A minibinder against a PadR-like transcriptional regulator from Acidilobus

The target, the regulator or possibly one domain of it: MARGRRRGWLRPLVLSLLAKRPMNGMELMEEIYRLTGGLWRPSPGSIYPTLAELSDEGFISRRDDGRYELTERGLQLAQTLYMPLASALDPLVMLDNALTDLEEQLSESPTMLKDKLQRLLEARRRLDAIIEKLKGQAGP

The starting binder, 73 residues long: SREDVKILKRILENILDDPEIFPDDSEENIQKKLVLEFLIAFLENILEQNPSEEKLERSIRFSKREYKRFILQ

Computed backbone of the complex, before any changes:
């Protein structure tokens, strides 16, 4: 009852992630683990059958290095999809998530962030430099 | 807590099934429903892991953030 009941979502998630770059099954499991902040890793028992199905249906193919990539049909399908985690590959989404987490930590325990002030100031300096480069166009 | 995760999961299930929130099968609504199904499955898997309280809290925070990003937009 608890496992696999709801789902159709793993197939479009895998397609959306492979649209970003080729990956093998291990890399897909690790990428999902990373994108969830270590909260969840799909099992080999779910990932590999999903890859086999997508391959049999002609949406992905296996490269010589063992990574899967989208076929032309797979790319056409993936262009109609958006899923959590695939959009989290956007650096600005990741930055927003990190800032939200820091704001919550500061509210709950201000002293927890005290030792991190210098790193926060450096992060701000780096962000300012990126912004100035975009505004200037004449160069950084 | 585990109970907070269960409550959040039920709220998402009720949203998924609400015809006033999703009155048709437009492409936008289909995509939003897929996102809700992902979040529900994620929370269900968290509950099956026998998780620490910290992991429960992080799971709630992750789910709410993704909901805001994909559903409320």

The site combined a hydrophobic surface, formed by target W9, L39, W40, M83, P84 and L85, with polar groups at its margins. From the binder's second helix, F38 lay against target W9, W40, P84 and L85, F42 against target L39 and W40, and Q31 hydrogen-bonded to the target backbone at T80 and Y82. From the third helix, F62 met target T36, L39 and L85, F70 covered target Y82 through P84, and arginines reached target G37, N97 and D101.

All structures and effects on binding here were computed predictions, with nothing measured.

The first design, L34G/S59A/F70Y, was expected to lower affinity for the target sharply. Binder L34 had rested on target M83, S59 had grazed target L39, and F70 had covered target Y82, M83 and P84. The variant could not be placed reliably, so its contacts were unknown and no one swap could be blamed.

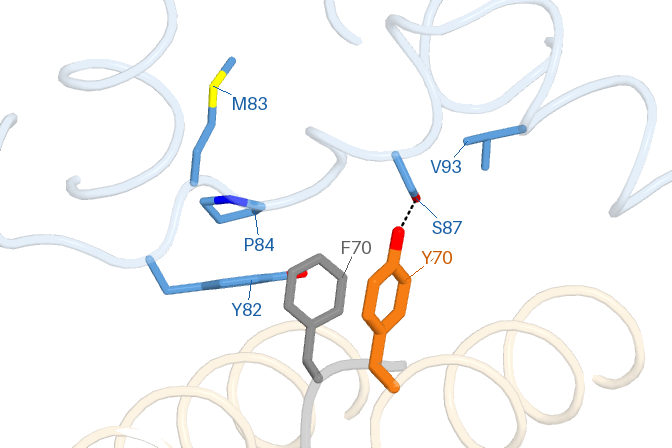
Binder F70Y near target Y82, M83 and P84, with the old side chain gray, the new one orange and target residues blue. These views use one predicted model apiece and draw its polar contacts as dashes; the text follows the consensus of the predictions, so the two can differ.

Per the model, F38I/E48M/R61L probably lowered affinity greatly relative to the start. Binder E48 and R61 had contributed little contact, whereas F38 had sat against both target tryptophans, W9 and W40. Isoleucine lacks the broad, flat face that suits such neighbors, making it the likeliest cause, although no dependable structure emerged to check this.

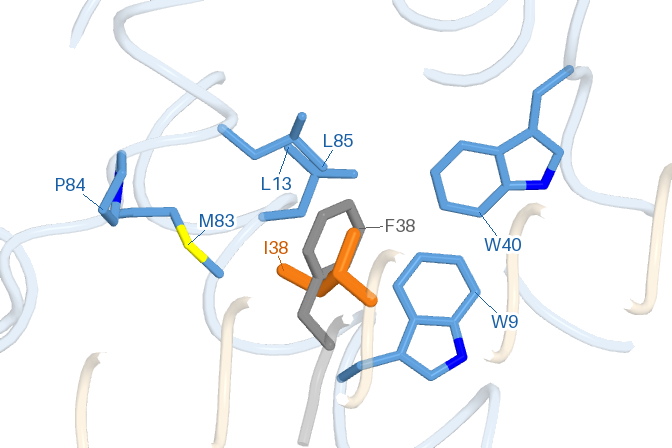
Binder F38I among target W9, W40, P84 and L85.

Against the target, the E37D/S59V/R69K form was predicted to perform far worse than the start. Binder R69 had hydrogen-bonded to target N97, while E37 and S59 had only brushed target W9 and L39. Lysine keeps arginine's charge but has less reach, which may have mattered; with three swaps and an uncertain placement, the cause stayed open.

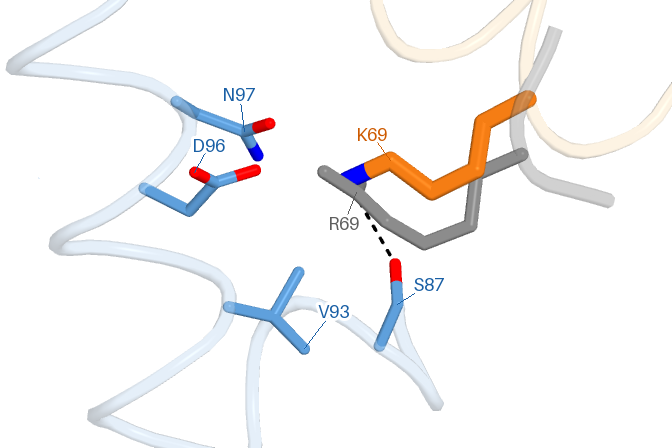
Binder R69K near target V93, D96 and N97.

E28M/I40V/F62I in the binder was expected to weaken binding severely. Neither binder E28 nor I40 had kept a lasting contact with the target, but F62 had lain across target T36, L39 and L85. Losing that ring was a plausible explanation, though the other swaps could have acted through the binder's fold.

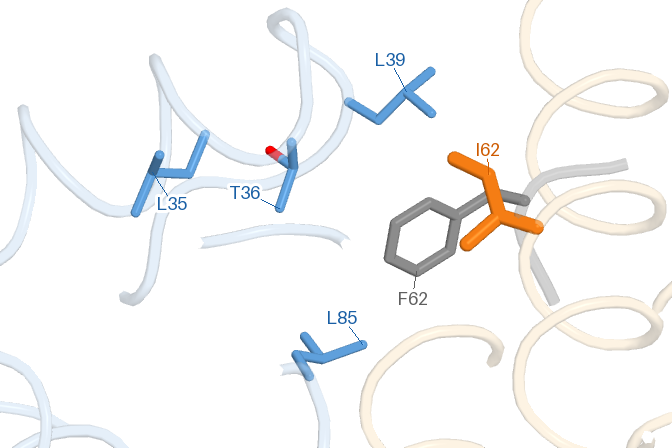
Binder F62I beside target L35, T36, L39 and L85.

The model suggested that S63A/E66K/F70Y probably lowered affinity. Binder S63 had made no regular contact, E66 had skimmed target P84, L85 and N97, and F70 had also met target P84. The swaps thus reversed a charge and added a hydroxyl near the same patch, but gave no trustworthy complex in which to separate the effects.

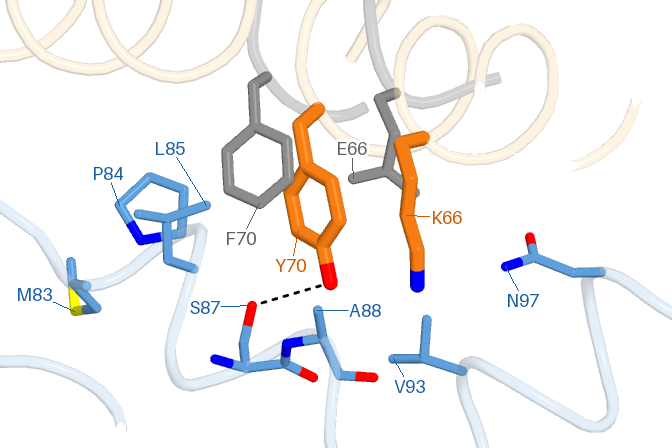
Binder F70Y and E66K near target M83, P84, L85 and N97.

The F38W form performed worse than the start in the prediction. The binder's phenylalanine had fitted among target W9, W40, P84 and L85. The new ring's position was unresolved, but this single swap suggested that aromatic character alone was insufficient, and that tryptophan was too large or differently shaped for the space.

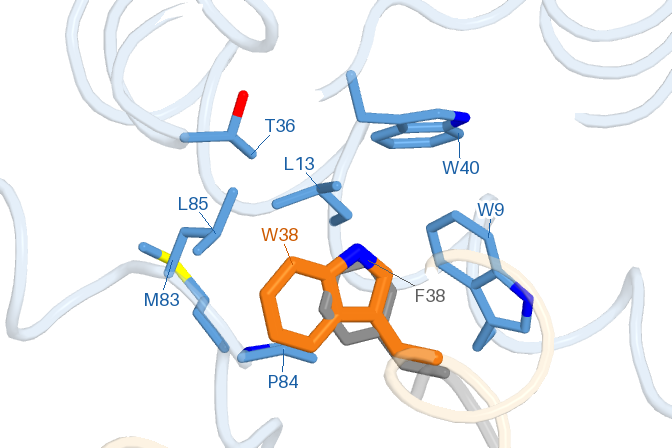
Binder F38W among target W9, L13, W40 and L85.

A41V, also made alone, was expected to reduce affinity. Binder A41 had set its methyl group against target W9. Valine is bulkier and less favorable in a helix, so crowding or helix strain could have been responsible; the modelled complex was too uncertain to tell.

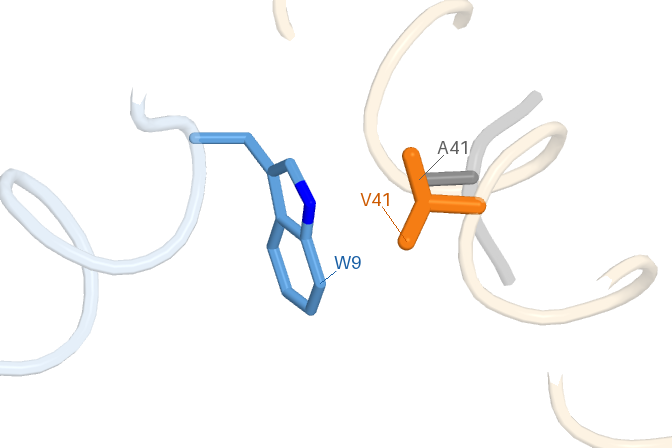
Binder A41V next to target W9.

According to the model, I40D/R61F/F70N probably weakened binding. Binder I40 had stayed off the target, and R61 had only skirted target D101, E104 and E108. Asparagine in place of binder F70 removed a ring from target Y82, M83 and P84, a possible cost that could not be separated from the two changes in charge.

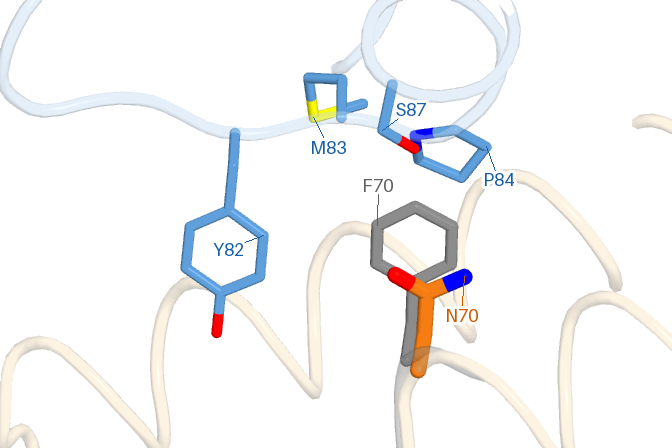
Binder F70N, laid onto the earlier design's pose, near target Y82, M83 and P84.

The E27R/S59P/F62T form was computed to bind far worse than the start. Binder E27 and S59 had made only glancing contact with target T80 and L39. Proline probably disturbed the third helix, and threonine offered much less surface than F62 to target T36, L39 and L85. Either might explain why no clear binding arrangement appeared.

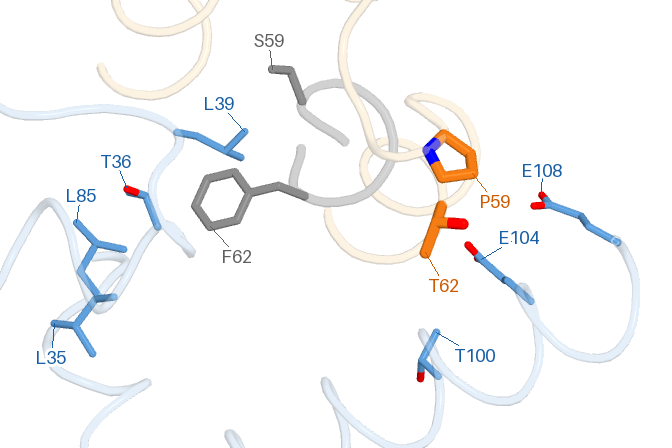
Binder F62T and S59P, overlaid on the earlier design's pose, near target T36, L39 and L85.

E37L/F42I/F62P was expected to cut affinity steeply, leaving the start as the best design so far. Binder E37 had just reached target W9, while F42 and F62 had both pressed on target L39. Removing the two rings and putting proline into a helix probably undermined the hydrophobic center of the interface.

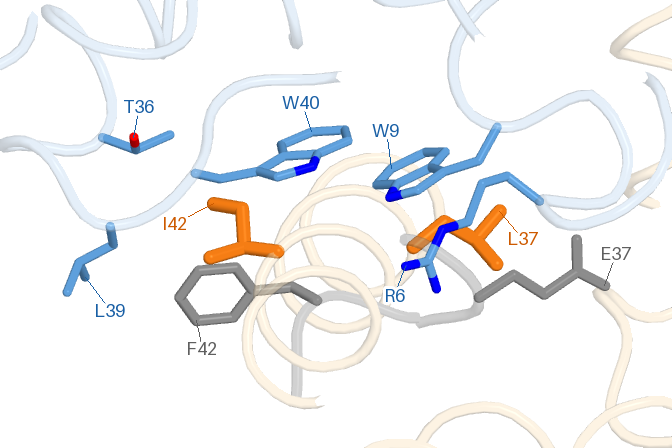
Binder F42I and E37L near target R6, W9, L39 and W40.

Per the model, E27I/E66Q/F70Y probably boosted affinity greatly, and it became the best design so far. Binder I27, like the glutamate before it, only grazed target T80. Binder Q66 settled against target L85, which E66 had merely skimmed, and Y70 lay on target P84 and L85 instead of Y82 through P84. Elsewhere, binder F42 gained target T36 and F62 gained target L35, while Q31 lost its backbone hydrogen bonds and F38 lost target P84.

F70Y had also appeared in two designs with weaker predicted binding, so it was no guarantee of a gain. A neutral glutamine may have suited the target's leucine better than either glutamate or lysine, but no swap was isolated, and all three were carried forward.

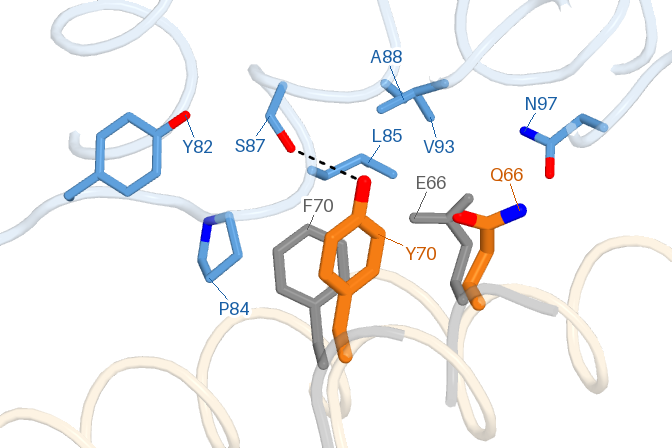
Binder F70Y and E66Q near target P84, L85 and N97.

The Q31F form was predicted to perform far worse than this new best. Binder Q31 had been lying against target Y82 and P84 without its earlier hydrogen bonds, so their loss could not explain the result. A rigid ring may simply have fitted poorly where a slender polar side chain had been.

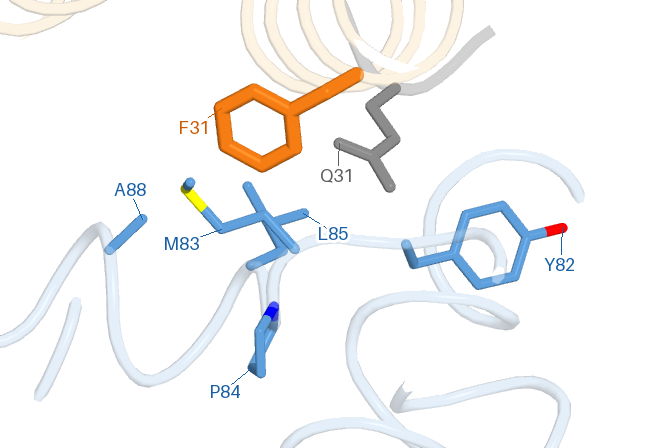
Binder Q31F near target Y82, M83 and P84.

F62G was expected to lower affinity drastically. Binder F62 had covered target L35, T36 and L39, and with glycine the model found no convincing placement. Lost hydrophobic packing, perhaps with a looser helix, was the likely reason, consistent with the designs that had carried isoleucine, threonine or proline here.

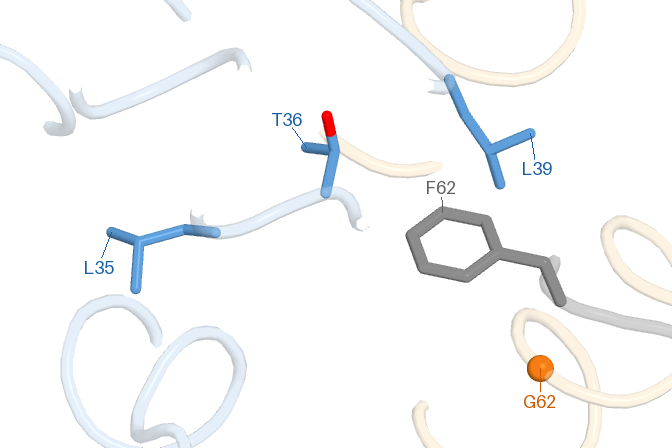
Binder F62G beside target L35, T36 and L39.

By the model's estimate, L34G probably raised affinity, and it was kept in the best design so far. Binder L34 had by then been resting on target P12, whereas G34 only brushed target M83. Binder I30 gained contact with target T80, Q31 regained its hydrogen bond to that residue's backbone, and F38 reached target L13. In exchange, binder E37, I46 and F62 lost their packing with target W9, L39 and L35, respectively.

Removing the leucine may have let the second helix seat itself differently. The same swap had been part of the first design, so its predicted benefit apparently depended on the surrounding sequence or had been outweighed there.

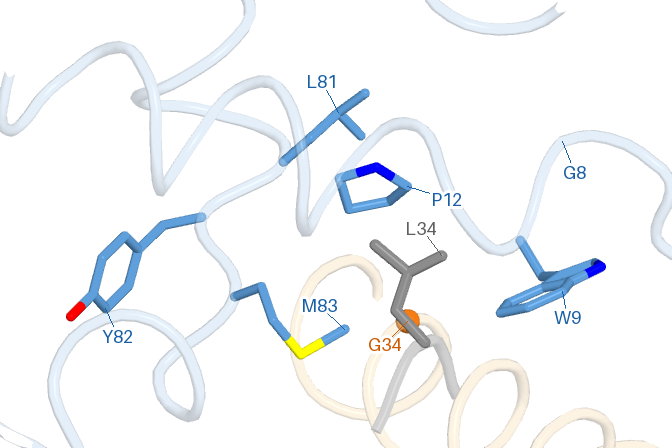
Binder L34G near target W9, P12 and M83.

The L16E/Q31L/R58W form fared far worse in the prediction than the design carrying G34. Binder L16 had scarcely met target R5, but Q31 had hydrogen-bonded to the target backbone at Q79 and T80, and R58 to that at G37. Leucine's side chain cannot make such bonds, and tryptophan is a poor geometric substitute for arginine, so both polar anchors were possibly lost.

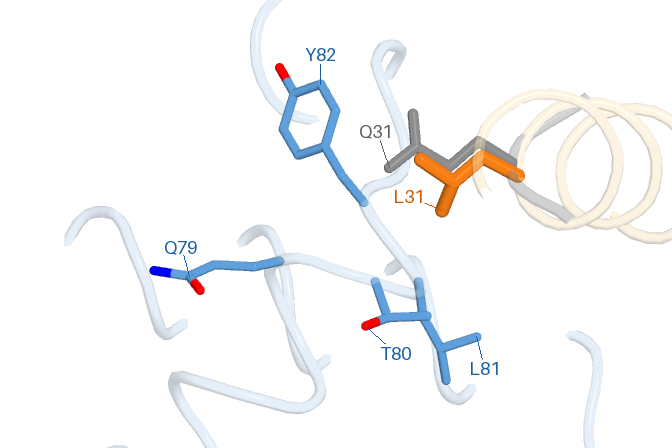
Binder Q31L, placed on the earlier design's pose, near target Q79, T80 and Y82.

S59A was expected to leave affinity essentially intact and was not carried forward. Serine and alanine both touched target L39 only lightly, and binder I46 regained contact with that leucine to no evident advantage. The serine hydroxyl therefore seemed dispensable.

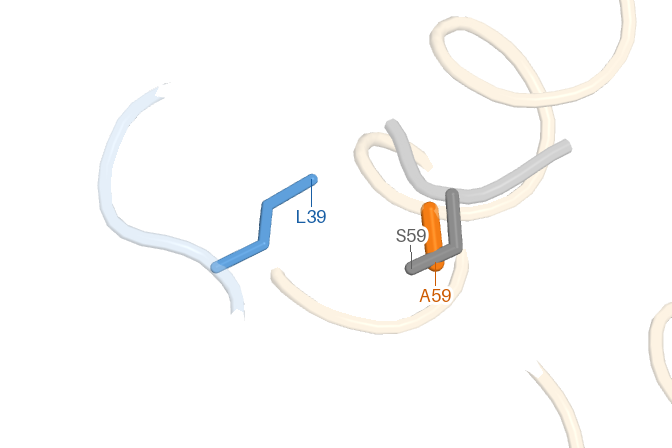
Binder S59A next to target L39.

Per the model, K55V probably did not alter affinity, and the lysine stayed. Binder K55 had leaned on target L39 and hydrogen-bonded to its backbone, while valine hardly reached it. Binder I30 also lost target T80. These contacts apparently added little, perhaps because an exposed lysine bonds about as readily with water.

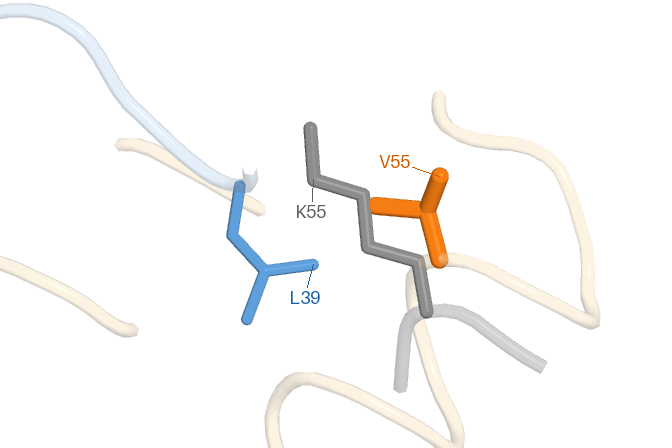
Binder K55V next to target L39.

The K68R form was predicted to perform on a par with the best design so far and was not adopted. Either side chain formed a salt bridge with target E104, suggesting that the two positive groups were interchangeable there. Binder I30 again lost target T80 without apparent cost.

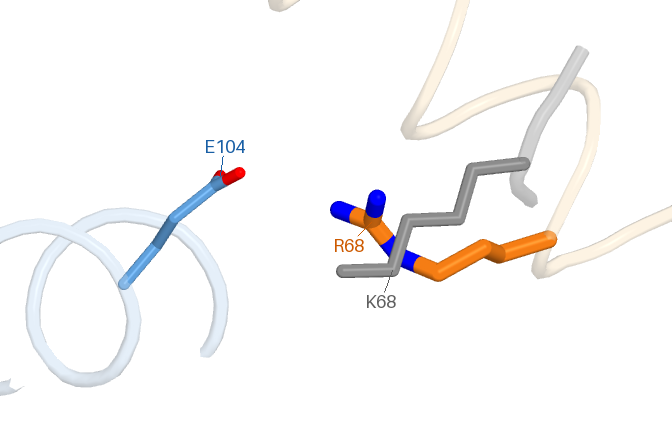
Binder K68R next to target E104.

Q31F/A41M/K55M was expected to lower affinity by a wide margin, and its contacts could not be established. It removed the binder side chains that had hydrogen-bonded to the target backbone at Q79, T80 and L39, and enlarged the residue facing target W9. The earlier single swaps pointed to binder positions 31 and 41 more than to 55.

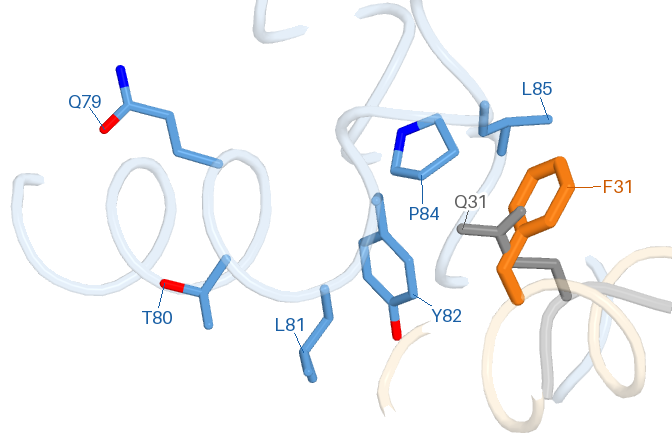
Binder Q31F near target Q79, T80, Y82 and P84.

The best design overall carried E27I/L34G/E66Q/F70Y. Its interface was modelled with confidence, and it was predicted to bind far better than the start.

Its sequence: SREDVKILKRILENILDDPEIFPDDSIENIQKKGVLEFLIAFLENILEQNPSEEKLERSIRFSKRQYKRYILQ

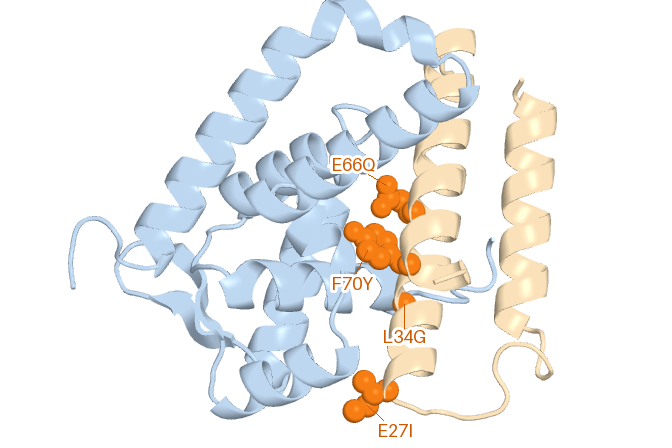
The whole final complex, with the target pale blue, the binder pale orange and side chains that differ from the start as orange spheres.

Taken together, the predictions favored a binder with three phenylalanines on the target's hydrophobic surface: F38 against target W9, L13, W40, M83 and L85, F42 against target T36, L39 and W40, and F62 against target T36, L39 and L85. Single swaps supported F38 and F62, whereas F42 was changed only in combination. Beside these rings they favored small binder residues, alanine at 41 facing target W9 and, in the final setting, glycine at 34. Binder I27, Q66 and Y70 were favored as a set, though only Y70, on target P84, kept a firm contact in the final complex.

At the margins, the predictions favored glutamine at binder position 31, within hydrogen-bonding reach of the target backbone at Q79 and T80. Binder R58 and R69, by target G37 and N97, seemed worth keeping on weaker evidence, while positions 55, 59 and 68 tolerated valine, alanine and arginine, respectively. The changes to avoid were resizing the central rings, adding bulk at binder position 41, placing a large hydrophobic residue at 31 and, probably, putting proline in the third helix.